# Nanobody design against a DUF1697 domain-containing protein from Subtercola

Target sequence: MPQHVYVGLVRGINVGTANQVGMNDFRGVFETLGYTEVKTLLRSGNVVFSAAHPLTAADVAAIEKRFTQVAEFSAHFVILSGADFLEITDENPLLAVATDPSRLVVAYLPATSDARAALTSTSLTIPDPDSVSPDVLAVGPRAVYVWCPNGISKSTVPPSFWRQLGPAYTARNVNTAAKLAALVRARL

Starting nanobody, numbered sequentially along the chain: QVQLVESGGGLVQAGGSLRLSCVVSGSNLEKLSMGWYRQAPGKQRELVAAILSSGDTNYVDSVKGRFTISKDNAKKTVYLQMNSLKPEDTADYFCNLLGLRRSGGAVWGQGTQVTVSS

Predicted complex (target, then binder):
Amino acid sequence: MPQHVYVGLVRGINVGTANQVGMNDFRGVFETLGYTEVKTLLRSGNVVFSAAHPLTAADVAAIEKRFTQVAEFSAHFVILSGADFLEITDENPLLAVATDPSRLVVAYLPATSDARAALTSTSLTIPDPDSVSPDVLAVGPRAVYVWCPNGISKSTVPPSFWRQLGPAYTARNVNTAAKLAALVRARL
Amino acid sequence: QVQLVESGGGLVQAGGSLRLSCVVSGSNLEKLSMGWYRQAPGKQRELVAAILSSGDTNYVDSVKGRFTISKDNAKKTVYLQMNSLKPEDTADYFCNLLGLRRSGGAVWGQGTQVTVSS
Repeated sequence: MPQHVYVGLVRGINVGTANQVGMNDFRGVFETLGYTEVKTLLRSGNVVFSAAHPLTAADVAAIEKRFTQVAEFSAHFVILSGADFLEITDENPLLAVATDPSRLVVAYLPATSDARAALTSTSLTIPDPDSVSPDVLAVGPRAVYVWCPNGISKSTVPPSFWRQLGPAYTARNVNTAAKLAALVRARL
Repeated sequence: QVQLVESGGGLVQAGGSLRLSCVVSGSNLEKLSMGWYRQAPGKQRELVAAILSSGDTNYVDSVKGRFTISKDNAKKTVYLQMNSLKPEDTADYFCNLLGLRRSGGAVWGQGTQVTVSS
């Protein structure tokens, strides 16, 4: 039976004192739902796992429901097939220009037609490049990429841009994305 | 809206040099991060060189050491100095902002053709 490799990302956990969840509990969300080869990375909500069948929207909802039961707070997950995750990560148009991978960010969106349509919509308001300088913003068909030369916490990309992407996008720097990609590649 | 006019392309023998120019209007070039891109027939447009608003430059491996990107804020112009040209450098060359537009986005100039003969 072929296994299907997935990457799961959630934002806003274990930052400061709020929304704490232990990594054993986080891993358990996936294991109790029957997923296998579950590996978490860091404490920021990254997981690689295997499924016996391709995941559906209902499967993502079940993951989120189980997470809420375990963590006692809600979060949206970005769940991507391993192949999609690698393509999005490898397609980063700013890799050639960024000298510090900890300051180059990929914002992943859910693998839904609505999320993908948000990035291609003519109604998406993209900030003027002057207004986000020195940051560099690249909007791809499946993700958003930002070079933040002053660090992610000092990004000049306005919150109004991010609100257009909905509540579920999740950002990681390229160091973390590369580590996840290595875990995915080892399983393909 | 940022407007871009490329020039300086032409026919050159392998080993030769060309300097491309890109006049940038409609925005403050000093604050912009800019790239030179190229597109060979039947291939996708690819970034070749970048100059960030900080002045830092970056190059793809295939042109590193041969191409130099620079800018003159007073002349509102971005340059690509291309030395030691090879036939595989033959392409249409375009300048644009780094990163803001999806492939096929609306803010491309006409480009300038570079043909390198062996």

All structures and effects on binding were computed predictions, not measurements.

## Round 1

The CDR3 swaps L100→G + R102→Y + G105→D were expected to help binding. L100 had only grazed the target, whereas G100 formed backbone hydrogen bonds with target strand residues L137 and V139. Y102 also paired with the V139 backbone and packed against target P93 and A138. The hydrogen bond from R102 to the target L119 backbone passed to binder R101, which also bonded to the S121 backbone and packed against I126. Position 105 made no steady contact. Closer pairing with the strand probably contributed, and this design became the parent sequence.

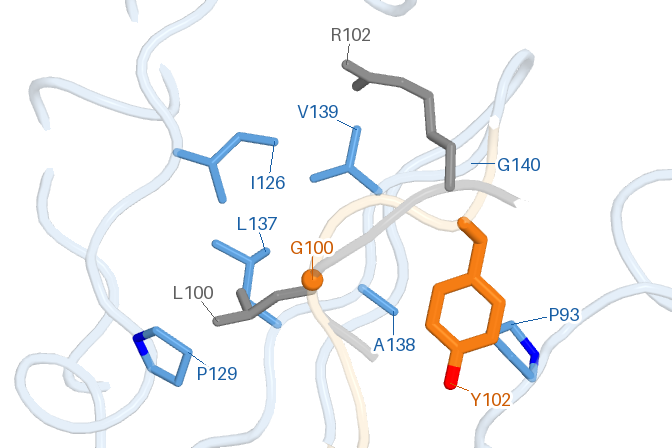
R102→Y and L100→G, with old side chains in gray, new ones in orange and target residues, including P93, L137, A138 and V139, in blue. Dashes in these pictures mark polar contacts in a single prediction; a bond that most other predictions lack is treated as absent in the text.

## Round 2

S33→A + S54→D + G104→K + A106→R was expected to help greatly. The contacts did not explain this: position 33 still only brushed target V136, the other three had no steady partner, and binder L32 lost its packing against target D130. All four swaps were carried forward.

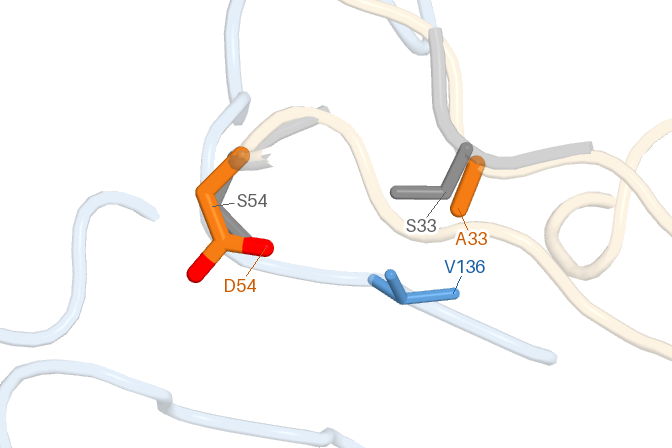
S33→A and S54→D, shown with target V136.

## Round 3

M34→L + S103→G was expected to help, and both swaps entered the parent sequence. Neither position touched the target steadily, before or after. Binder L32 regained target D130 while binder L97 lost target P129, suggesting an indirect effect on how the loops sat.

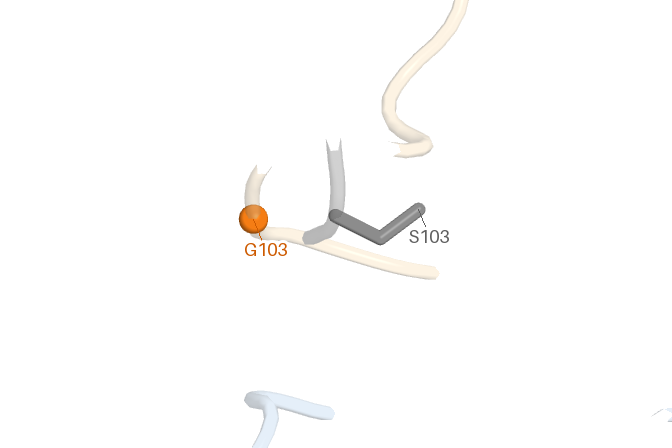
S103→G, with no target residue close enough to be drawn.

## Round 4

L29→F + K31→R + D56→T + D105→P was expected to hurt. R31 kept the lysine's contacts and added hydrogen bonds to the backbone of target D130 and S133, which binder N28 and S53, respectively, also engaged. The other swapped positions had no steady contacts, leaving the decline unexplained. The parent sequence was retained.

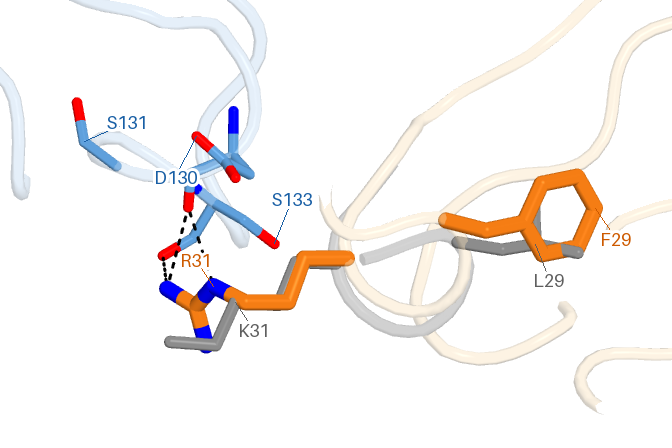
K31→R and L29→F, shown with target D130, S131 and S133.

## Round 5

R101→G + Y102→P was expected to hurt severely and was discarded. Glycine lost the arginine's hydrogen bonds to target L119 and S121. Proline, which has no backbone NH to donate, lost the bond to target V139 and packed against V139, G140 and P141 instead of P93 and A138. Either loss could have been responsible.

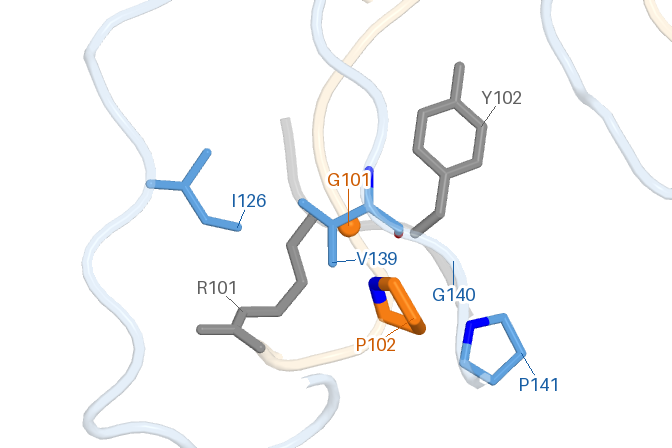
Y102→P and R101→G near target I126, V139, G140 and P141, with the old binder laid onto the new pose.

## Round 6

A large predicted loss followed L32→I + N58→G + L98→F + G100→N, so the parent sequence stood. F98 extended its packing from target V97 to P93 and L94, and N100 kept both backbone partners. However, I32 lost target P129, G58 only skimmed V97, and binder S27 lost its hydrogen bond to D130. The weakened CDR1 and CDR2 contacts may have outweighed the extra packing.

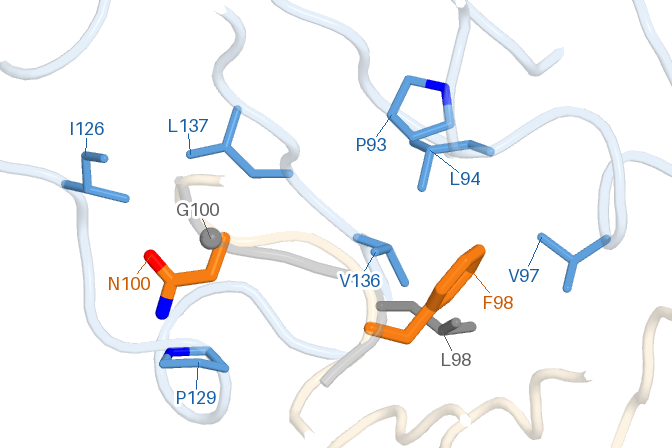
L98→F and G100→N, shown with target P93, L94, V97 and L137.

## Round 7

G100→L + R101→Y + D105→G was expected to hurt badly and was dropped. L100 packed against target P93 but lost the backbone bond to L137. Y101 bonded to the L137 backbone instead of L119 and S121, and binder Y102 moved from target P93 and A138 to G140 and P141. Position 105 still had no steady partner. The bulkier residue at 100 may have displaced the loop.

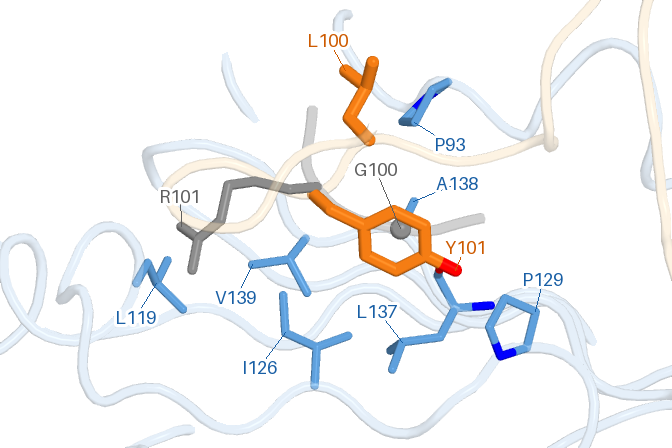
R101→Y and G100→L, shown with target P93, L119, I126, L137 and V139.

## Round 8

S27→G + K31→R + L32→V + R101→Y was expected to hurt and was not kept. R31 added a hydrogen bond to the target D130 backbone, and V32 preserved the leucine's contacts. G27, lacking a hydroxyl, lost its bond to D130, while Y101 retained only the packing against target I126. The lost hydrogen bonds were a plausible cause.

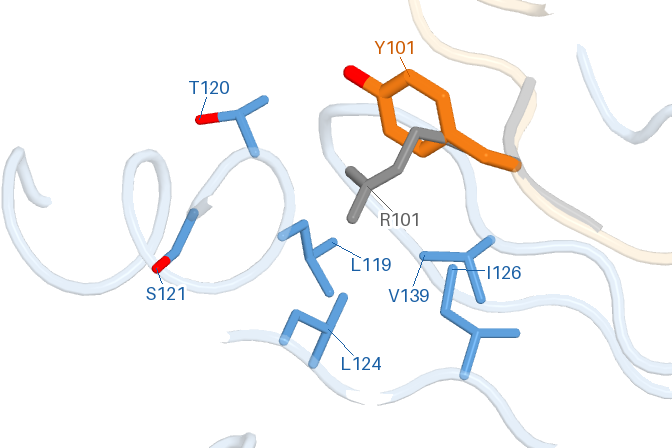
R101→Y, shown with target L119, S121 and I126.

## Round 9

S53→N + G99→I was expected to hurt substantially, leaving the parent sequence unchanged. S53 had lightly touched target S133 and P134, and G99 had skirted V136, L137 and A138. The variant could not be placed reliably on the target. A branched side chain may have crowded the strand, although the swaps were not tested separately.

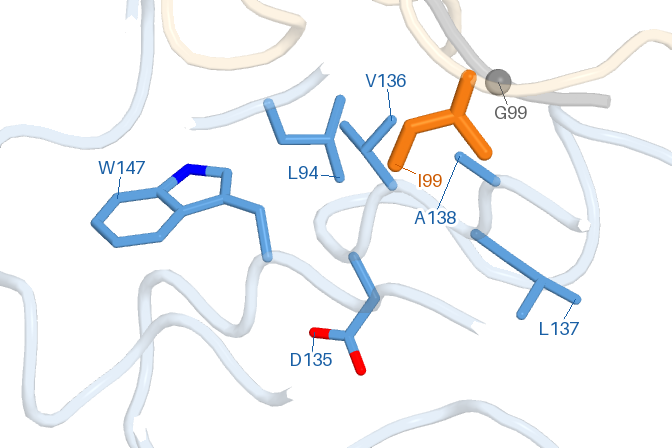
G99→I near target V136, L137 and A138, with the variant laid onto the earlier design's pose.

## Round 10

N28→Q + A50→T + G100→D was expected to hurt markedly and was set aside. Position 28 still only grazed target D130, and T50 gained packing against target V97 as binder N58 lost it. D100 kept both backbone partners, so the contacts explained little. A charge near hydrophobic target I126 and L137 may have been unfavorable.

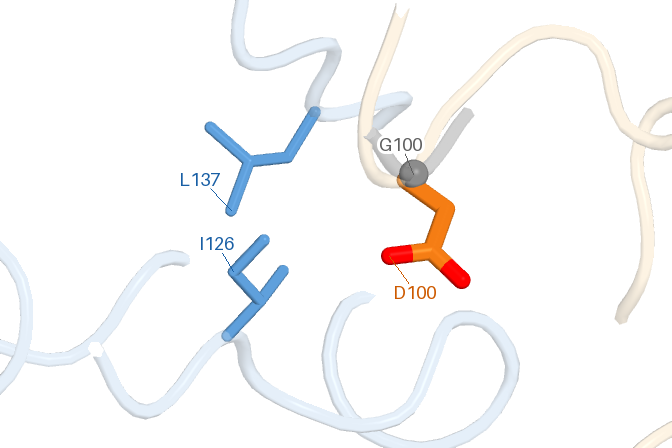
G100→D, shown with target I126 and L137.

## Round 11

R101→Q + Y102→F was expected to hurt, and the parent sequence remained. F102 reproduced the tyrosine's contacts. The shorter, neutral Q101 kept target L119 and I126 but lost the hydrogen bond to S121. This pointed to the arginine's reach, without excluding a role for the tyrosine hydroxyl.

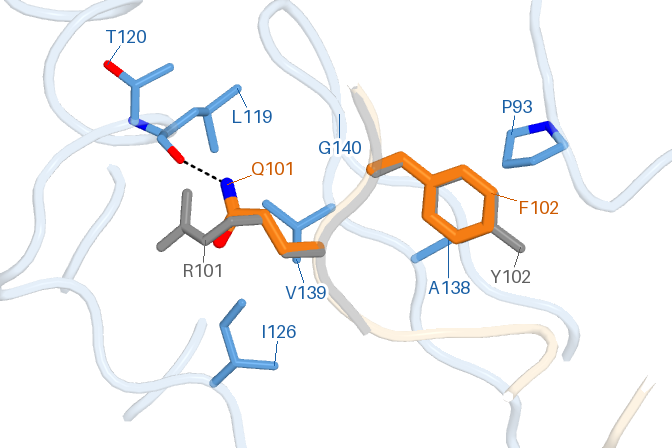
Y102→F and R101→Q, shown with target P93, L119, I126, A138 and V139.

## Round 12

N28→D + L52→I + Y102→I was expected to hurt and went no further. D28 gained a backbone hydrogen bond to target D130, and I52 stayed on V97. I102 kept P93 and the V139 bond but traded A138 for packing against V139, G140 and Y145. Binder A33 gained target V136, while L32 lost D130 and N58 lost V97. These mixed changes offered no single cause.

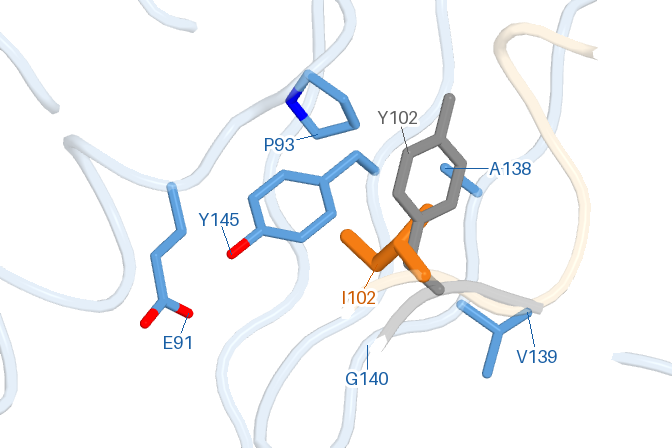
Y102→I, shown with target P93, A138, V139, G140 and Y145.

## Round 13

For N58→R + R101→Q + Y102→R, the prediction was a steep decline, and the swaps were dropped. R58 added a hydrogen bond to the target V97 backbone and packing against T99. However, Q101 bonded to neither L119 nor S121, and R102 held only the V139 backbone bond, losing P93 and A138. The CDR2 gains apparently did not offset the CDR3 losses.

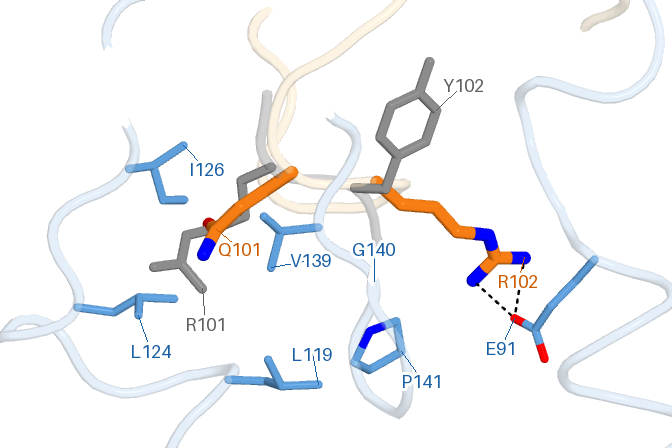
Y102→R and R101→Q, shown with target L119, I126, V139 and G140.

## Round 14

L52→W + G99→S + Y102→E was expected to hurt and did not replace the parent sequence. W52 extended its packing from target V97 to A98, V136 and W147, and S99, like the glycine, made only light contact. E102 lost the tyrosine's packing and backbone bond, merely brushing target V139. A carboxylate probably suited the nonpolar P93 and A138 patch poorly, which may have masked any benefit from W52.

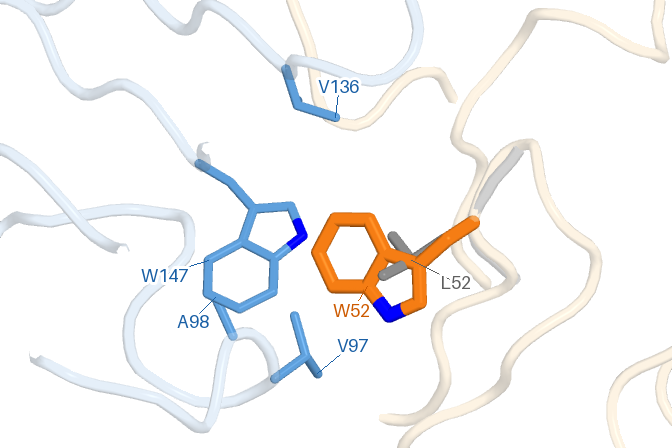
L52→W, shown with target V97, A98, V136 and W147.

## Round 15

L32→R + L52→T + Y102→W was expected to hurt considerably and was discarded. R32 kept target P129 but lost D130, despite its opposite charge, and the smaller T52 only grazed V97. W102 kept P93 and the V139 bond but lost A138. Binder S27 and N58 also lost their partners, suggesting that all three loops had loosened.

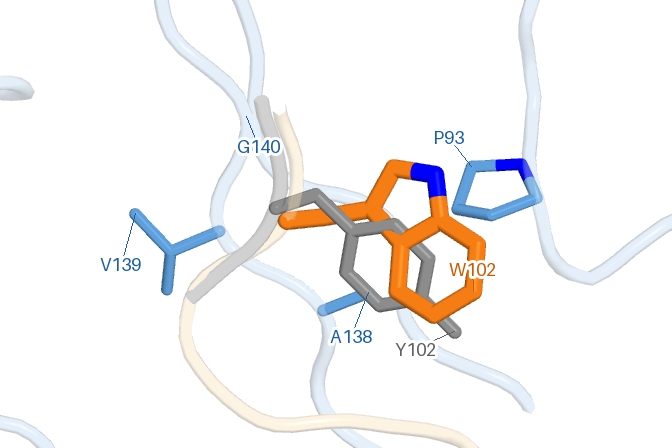
Y102→W, shown with target P93, A138, V139 and G140.

## Round 16

A33→N + G100→L + R101→H + K104→R was expected to hurt sharply, and the parent sequence was kept. The binder shifted on the target. N33 formed a hydrogen bond to the target D135 backbone, H101 to V139, and R104 to S121 and L124. Meanwhile, L100 lost both backbone partners, H101 no longer bonded to L119 or S121, and binder Y102 left target P93. The new bonds apparently could not replace the original strand pairing.

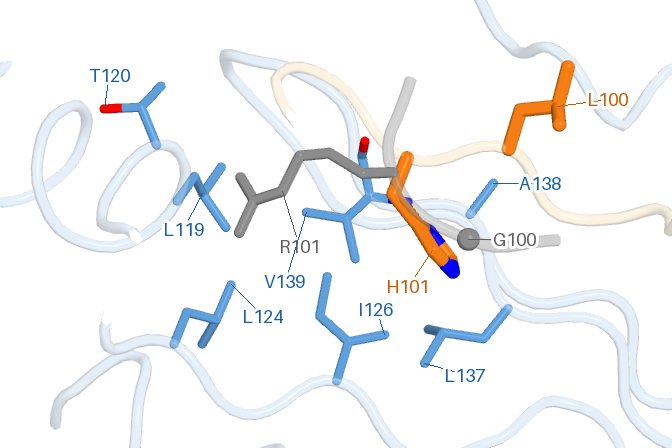
R101→H and G100→L, shown with target L119, I126, L137, A138 and V139.

## Final design and target preferences

The best design came from round 3 and combined the swaps of the first three rounds. It had a confidently modelled interface and was expected to bind far better than the starting nanobody.

Final sequence: QVQLVESGGGLVQAGGSLRLSCVVSGSNLEKLALGWYRQAPGKQRELVAAILSDGDTNYVDSVKGRFTISKDNAKKTVYLQMNSLKPEDTADYFCNLLGGRYGKDRVWGQGTQVTVSS

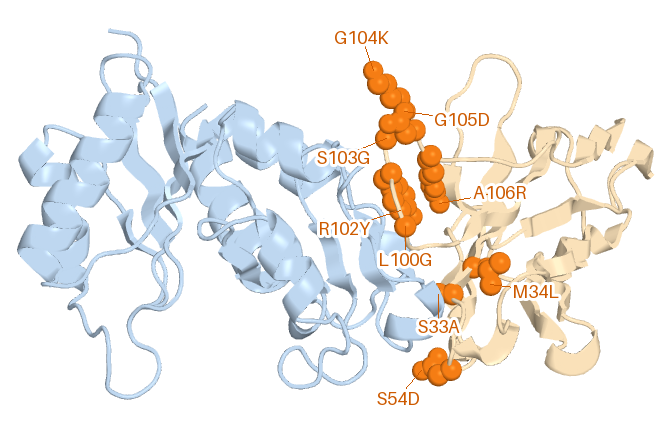
The whole final complex, with the target in pale blue, the binder in pale orange and side chains that differ from the start as orange spheres.

The predictions favored a CDR3 that paired its backbone with target L137 and V139. They preferred glycine at binder position 100, arginine at 101 to reach the target L119 and S121 backbone while packing against I126, and tyrosine at 102 to cover P93 and A138. Around this core, binder S27, K31 and L32 supplied a hydroxyl, a long side chain and nonpolar packing for the target P129 to S133 region, while binder L52, N58 and L98 packed against target V97.

The predictions disfavored designs with side chains at 99 or 100, replacements for R101, or substitutes for Y102, particularly proline or charged residues. Extra contacts elsewhere did not rescue them. Because swaps always came in groups, these preferences remained inferences, and the largest predicted gain came from positions with little or no target contact.